The binder covers a largely helical surface of 50S ribosomal protein L7ae from Clostridiales bacterium, where aromatic and aliphatic side chains lie among charged ones. Every statement about binding here comes from computed structures and outcomes, with nothing measured experimentally.

Target: MSRNEKIAAYLGFSVKSRKIVYGYESVIATGKRLYLVLCDNELAENSFKKVMRYAEIKQIPVRKMASLSDYFGGKAIKCVGLAEENLASAVVKELNKQSEVGTDE

Starting binder: DYEEQVKRYEESIREVFAKRGLEVEIEALPEELNIMFSVEAEGRRFFFRIYLDKSRGRWTIESAPPKDEDRELAMEIERELAEKMGLELA

A model of the two together, with the target as the first chain:
């Protein structure tokens, strides 16, 4: 399986299990425990700053990625929160294989 | 031990699909109490996972078929694996 196929599968399982929150407003307002926040690279800067503030307070990891909406069936989704710990951890591990932590490339 | 259980499930998954002539790809994540695996059948890739459902305390299997029309085949495979390995259905 390619990295993108693995990420798509993990996000698909999160959707199927209803362990996902859609949109930056819902993410920062949710009462659900989130284990990872994913933001599209194209998320508006002001929205991203609000997400980062929320995540710092709650101590939740945040990751940026390209074309996030492609994983959600054509909906224009720029931010999601993952509410299932094991799936969130799996996504982080796949994203970290690209050496994004601590580097811009 | 949960990590040992994941290892045993991985071995069983490979055995089941080897007997069917299908090549399985497995991503075992013992620390996350999770096994992701996939098979290609008829040019389509079917995804499955086995995980510990903390609310029930039971190892559980689920699938993500590529299309709605593939859901019945995916559930048949789920039931076969669940019976073989003593898993709950999601």
């Amino acid at each position: 399986m390619s990295r993108n196929e693995k990420i798509a599968a993990y996000l698909g399982f999160s959707v199927k299990s209803r362990k996902i929150v859609y949109g930056y407003e819902s993410v920062i307002a949710t009462g659900k425990r989130l284990y990872l926040v994913l933001c599209d690279n194209e998320l508006a800067e002001n929205s991203f700053k609000k997400v980062m503030r929320y995540a710092e307070i709650k101590q939740i990891p945040v990751r940026k990625m390209a074309s996030l909406s492609d994983y959600f069936g054509g909906k224009a989704i720029k931010c999601v929160g993952l509410a299932e710990e094991n799936l969130a951890s799996a996504v982080v591990k796949e994203l970290n294989k690209q050496s994004e932590v601590g580097t811009d490339e | 031990d949960y990590e040992e259980q994941v290892k045993r499930y991985e071995e069983s998954i490979r055995e089941v699909f080897a007997k069917r002539g299908l090549e399985v790809e497995i991503e075992a994540l013992p620390e996350e109490l999770n096994i992701m695996f996939s098979v290609e059948a008829e040019g389509r890739r079917f995804f499955f996972r086995i995980y510990l459902d903390k609310s029930r305390g039971r190892w559980t299997i689920e699938s993500a078929p590529p299309k709605d029309e593939d859901r019945e085949l995916a559930m048949e495979i789920e039931r076969e694996l669940a019976e073989k390995m003593g898993l709950e259905l999601a």

Round 1 tries E32H+R49A. The binder's loop residue Glu32 hydrogen-bonds to target Asn86 and Ser89 and pairs with Lys93, while Arg49, on strand 3, rests against target Phe13 and Leu87. The edits are expected to hurt. No reliable pose emerges, and losing either the acid or the long arginine side chain could be responsible.

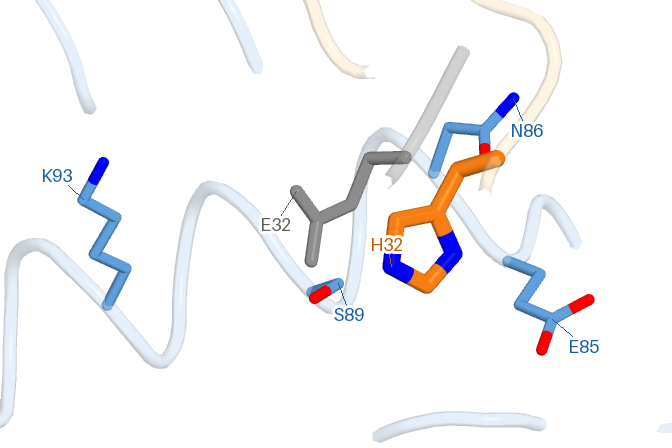
E32H near target Asn86, Ser89 and Lys93, with the old side chain gray, the new one orange and target residues blue. Only one of the repeated predictions is pictured each time, with dashes for its possible hydrogen bonds; only those that persist from model to model count as bonds in the text.

Round 2 makes L29W+F47R. On strand 1, Leu29 grazes target Tyr10 and Ala90; on strand 3, Phe47 lies against target Met1, Ala9 and Phe13. Binding is predicted to weaken. The binder's placement becomes uncertain, perhaps because arginine brings charge into a nonpolar patch or tryptophan needs too much room.

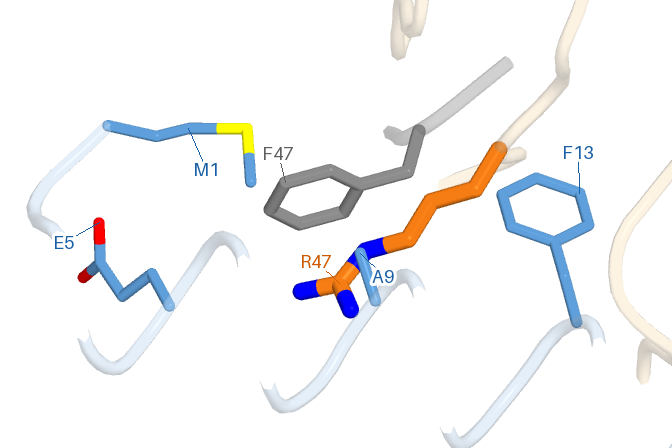
F47R with target Met1, Glu5, Ala9 and Phe13.

Round 3 tests E27Q+S38I. Glu27, on strand 1, forms a salt bridge with target Lys6 but also sits near the like-charged Glu94. Ser38, on strand 2, brushes target Met1. This pair is expected to hurt, and it yields no dependable pose. Neutral glutamine may give up more attraction than it relieves repulsion, or isoleucine may be too bulky.

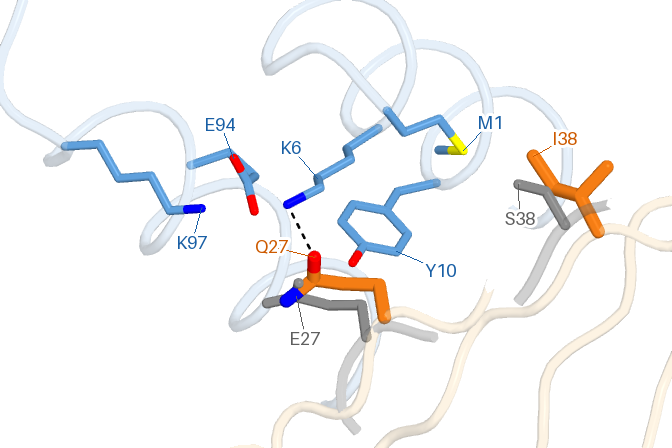
E27Q+S38I with target Met1, Lys6, Tyr10, Glu94 and Lys97.

Round 4 combines E32N+S38T+F48M. Glu32 holds target Asn86, Ser89 and Lys93, whereas Ser38 and strand 3's Phe48 only skim target Met1 and Phe13, respectively. Predicted binding is essentially unchanged, so the starting design stays. Asn32 keeps the backbone hydrogen bond to Asn86 but loses Ser89 and Lys93, Thr38 meets Met1, and Met48 remains peripheral. Gains elsewhere, including a salt bridge from binder Arg45 to target Glu5, may offset the losses.

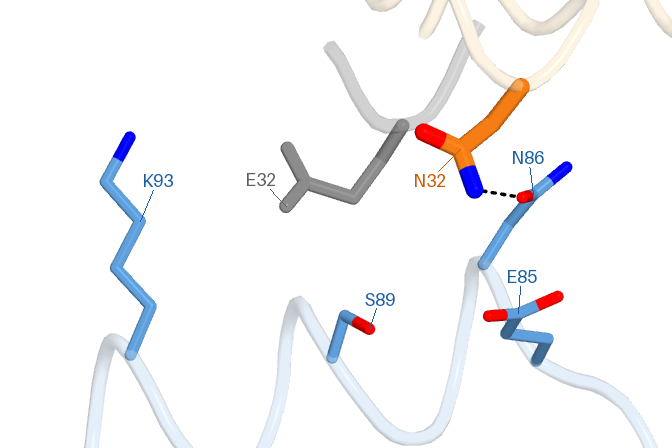
E32N with target Glu85, Asn86, Ser89 and Lys93.

Round 5 brings R49I+E62Y+S63I. Arg49 and strand 4's Glu62 both lean on target Phe13, and the backbone of Ser63 hydrogen-bonds to target Lys16. The set is predicted to weaken binding. Without a trustworthy pose the cause is unclear, though branched and aromatic replacements may fit poorly around Phe13.

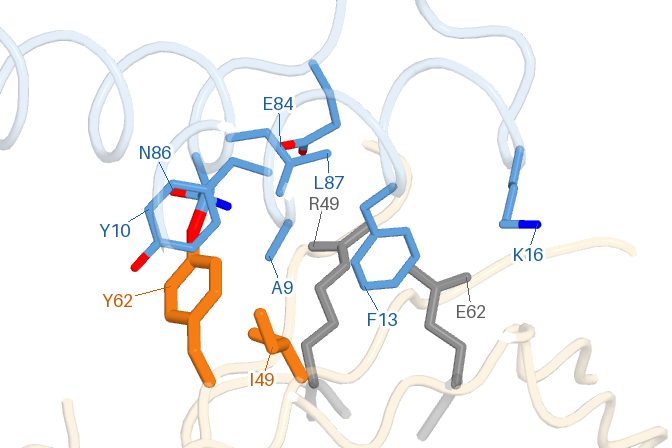
R49I+E62Y near target Phe13, Lys16, Glu84 and Leu87.

Round 6 pairs E31L+R49K. Loop residue Glu31 is just within reach of target Lys93, and Arg49 covers target Phe13 and Leu87. These edits are expected to hurt, leaving the pose unresolved. Lysine keeps the charge but may miss arginine's flat guanidinium group; removing an acid near Lys93 could also matter.

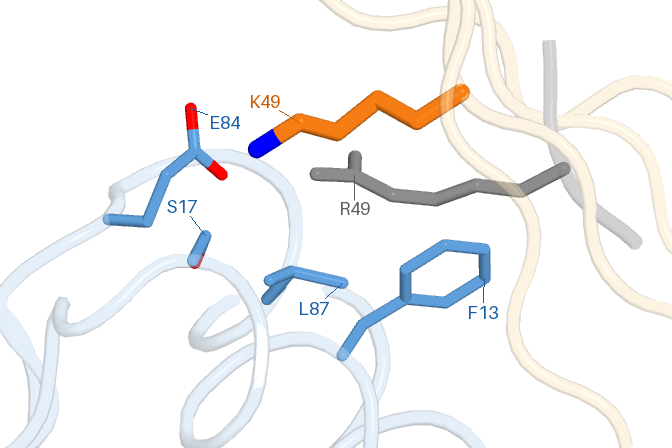
R49K with target Phe13, Ser17, Glu84 and Leu87.

Round 7 introduces E25L+E78M. Glu25, on strand 1, touches target Met1 and hydrogen-bonds to its backbone, while Glu78, on helix 2, lightly contacts target Lys16. The prediction is weaker binding, with no settled pose. Leucine's side chain cannot make that hydrogen bond, which is one plausible cost.

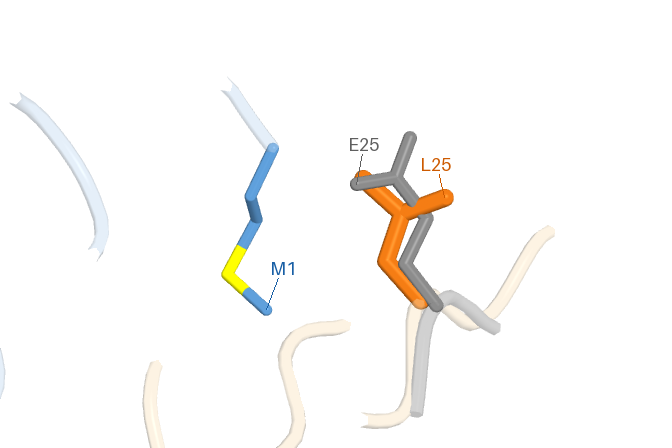
E25L beside target Met1, with the variant laid onto the earlier design's pose.

Round 8 applies E27D+R49W, changing the binder's partner for target Lys6 and its cover over target Phe13 and Leu87. Binding is predicted to weaken, and the complex cannot be modelled with confidence. Aspartate may be too short for the salt bridge, or tryptophan too rigid for the site.

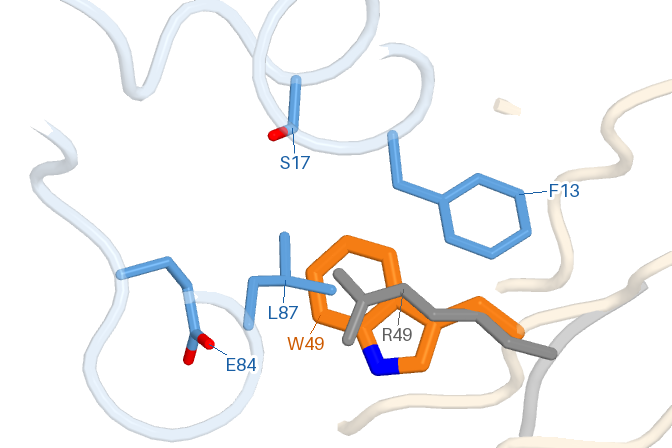
R49W with target Phe13, Ser17, Glu84 and Leu87.

Round 9 joins E32D+M36T+F47R. Glu32 reaches target Asn86, Ser89 and Lys93; Met36, on strand 2, lies over target Ala9, Tyr10 and Phe13, sharing that patch with Phe47. The combination is expected to hurt. No credible pose results, possibly because threonine and arginine strip away nonpolar cover.

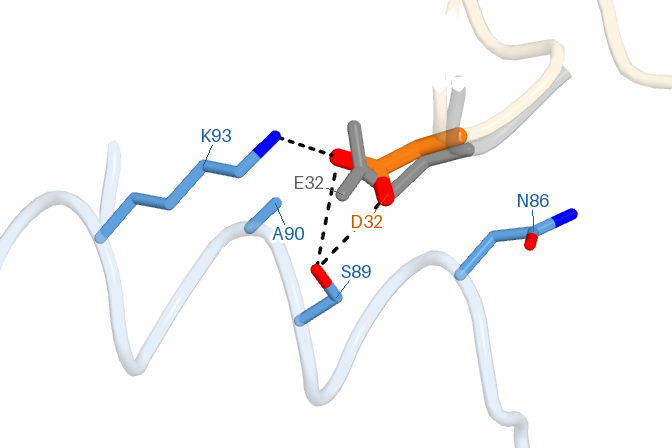
E32D with target Asn86, Ser89, Ala90 and Lys93.

Round 10 makes N34I+K54R. Asn34, on strand 2, grazes target Asn86 and Leu87, and loop residue Lys54 forms a salt bridge with target Glu85. The pair is predicted to strengthen binding greatly and becomes the best design so far. Ile34 settles against Asn86, Arg54 only brushes Asn86 and lacks the salt bridge, and binder Met36 trades target Ala9 for Lys6. Isoleucine suits a strand and may improve packing, although neither edit is tested alone.

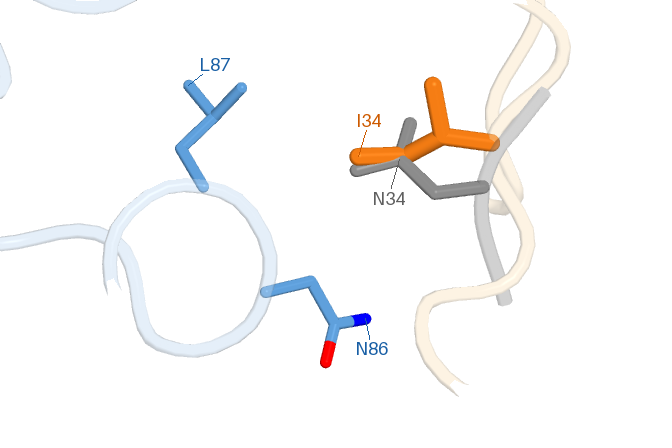
N34I with target Asn86 and Leu87.

Round 11 adds K19A+P66M. Neither Lys19, on helix 1, nor loop residue Pro66 has a lasting contact with the target. The edits are expected to help a great deal, and both are carried forward. The new residues make no steady contact either, yet binder Leu29, Ile34 and Pro65 now pack against target Ala90, Leu87 and Gly12, respectively. The effect seems indirect, perhaps a small adjustment of the binder's fold.

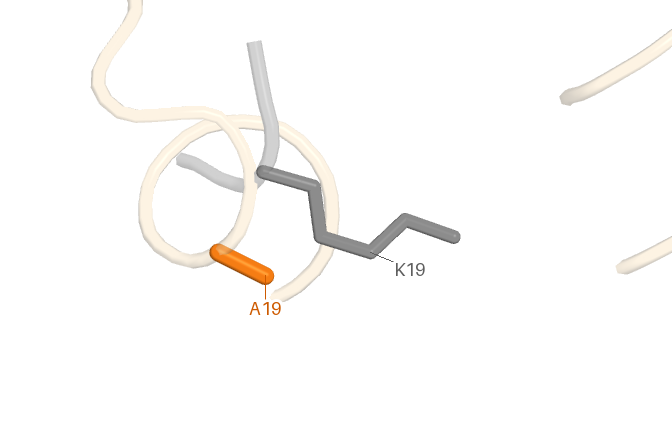
K19A, with the old binder laid onto the new pose and no target residue close enough to draw.

Round 12 tries E32P+E62V+A64Y. Glu32 engages target Asn86, Ser89 and Lys93, while Glu62 and loop residue Ala64 touch target Phe13. Binding is predicted to weaken sharply, with no reliable pose. Proline may distort the loop that meets Asn86, and tyrosine may crowd Phe13.

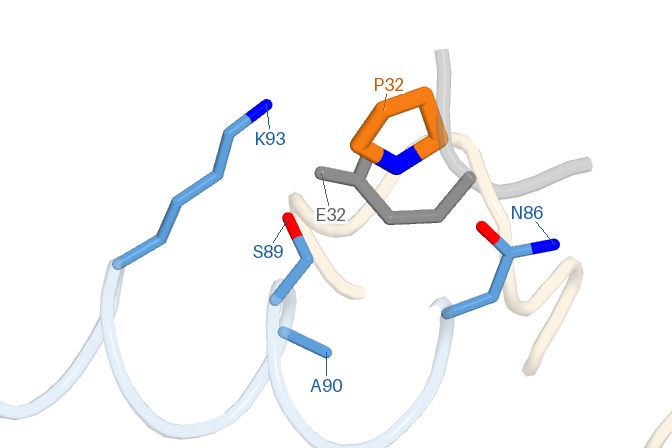
E32P near target Asn86, Ser89 and Lys93, with the variant laid onto the earlier design's pose.

Round 13 edits strand 2 with L33T+M36L+S38A. Leu33 has no steady target contact, Met36 lies against target Met1, Lys6, Tyr10 and Phe13, and Ser38 touches Met1. The trio is expected to help and becomes the best design so far. Leu36 keeps methionine's partners and adds Ala9, Ala38 stays on Met1, and Thr33 grazes target Asn86. Fuller nonpolar packing may outweigh the loss of binder Leu29's contact with target Tyr10 and of a hydrogen bond from binder Ser63 to target Lys16.

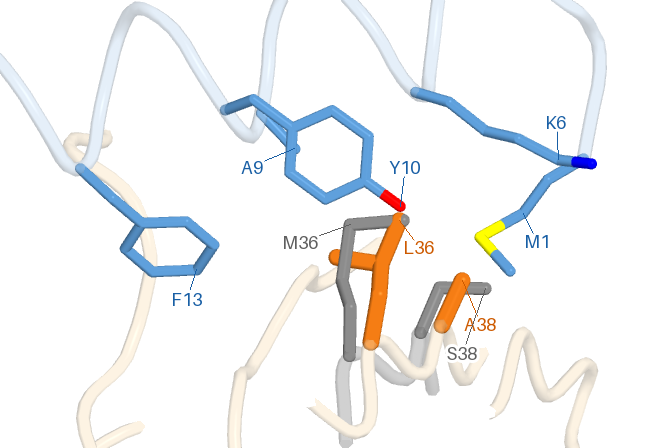
M36L+S38A with target Met1, Lys6, Ala9, Tyr10 and Phe13.

Round 14 tests E31Y+E32G. Both glutamates now form salt bridges with target Lys93, and Glu32 also hydrogen-bonds to target Asn86 and Ser89. Much weaker binding is predicted. Neither replacement holds onto the target, and a new hydrogen bond from binder Thr33 to Asn86 apparently cannot compensate.

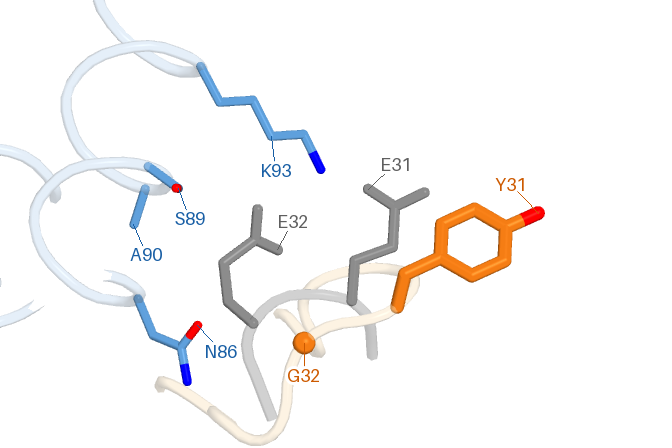
E31Y+E32G with target Asn86, Ser89, Ala90 and Lys93.

Round 15 combines E31Y+E32Y+R54G, replacing the same acids beside target Lys93 and an arginine that skims target Asn86. This is expected to hurt badly. The binder shifts: Tyr31 meets target Glu85 and Asn86, while Tyr32 and Gly54 find no steady partner. Binder Glu25 slips off target Met1, and binder Glu27 loses its salt bridge to target Lys97. The acidic loop may help keep the sheet aligned.

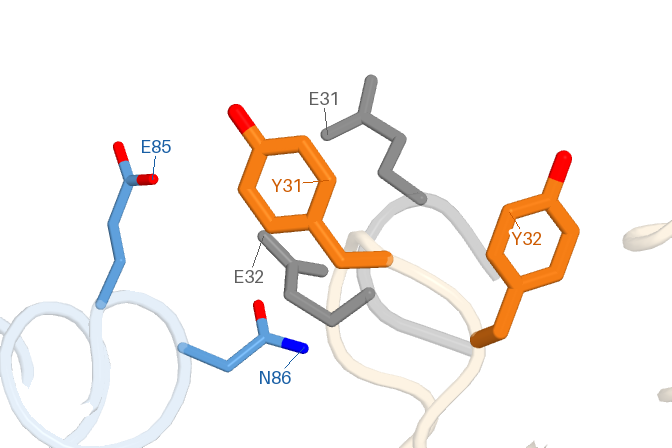
E31Y+E32Y near target Glu85 and Asn86, with the old binder laid onto the new pose.

Round 16 makes E32Q+F47I. Glu32 binds into the target's Asn86, Ser89 and Lys93 cluster in the model, and Phe47 rests on target Met1, Glu5 and Ala9. The pair is predicted to weaken binding substantially. Gln32 loses steady contact, Ile47 meets target Met1, Ala9 and Phe13, and the pose moves, pulling binder Glu25 off Met1. Lost charge alone is an incomplete explanation, since neutral asparagine was tolerated in round 4; the smaller residue at 47 may contribute.

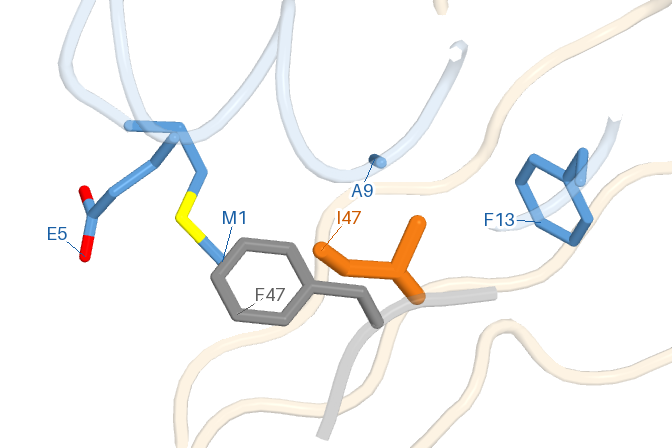
F47I with target Met1, Glu5, Ala9 and Phe13.

The best design overall comes from round 13 and carries K19A+L33T+N34I+M36L+S38A+K54R+P66M. Its interface is modelled confidently, and it is predicted to bind far more strongly than the starting design.

Final binder: DYEEQVKRYEESIREVFAARGLEVEIEALPEETIILFAVEAEGRRFFFRIYLDRSRGRWTIESAPMKDEDRELAMEIERELAEKMGLELA

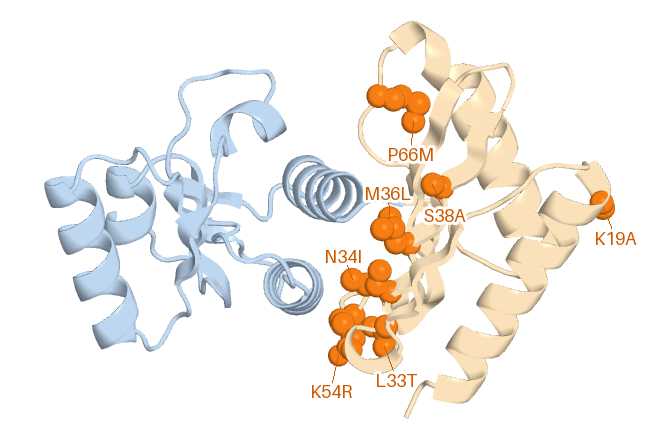
The final complex, with the target pale blue, the binder pale orange and side chains that differ from the start as orange spheres.

For this target, the predictions favor a sheet with a nonpolar center and charged edges. In the center, binder Leu36 and Phe47, with a small Ala38, cover the patch formed by target Met1, Ala9, Tyr10 and Phe13, while binder Ile34 meets target Asn86 and Leu87. Binder Arg49 supplies a long side chain across target Phe13 and Leu87 and a charge for Glu84, and binder Arg45 pairs with target Glu5.

Glutamates are favored at binder position 25 for the backbone of target Met1, at 27 for Lys6 and Lys97, and at 31 and 32 for Lys93. Glu32 also hydrogen-bonds to target Asn86 and Ser89. Binder residues 62 to 65 complete the edge along target Gly12, Phe13 and Lys16.

The predictions argue against stripping the acids from the 31–32 loop, replacing Arg49, putting charge at 47 or adding bulk at 62 to 64. Because every edit came with others, these preferences are inferences from combinations.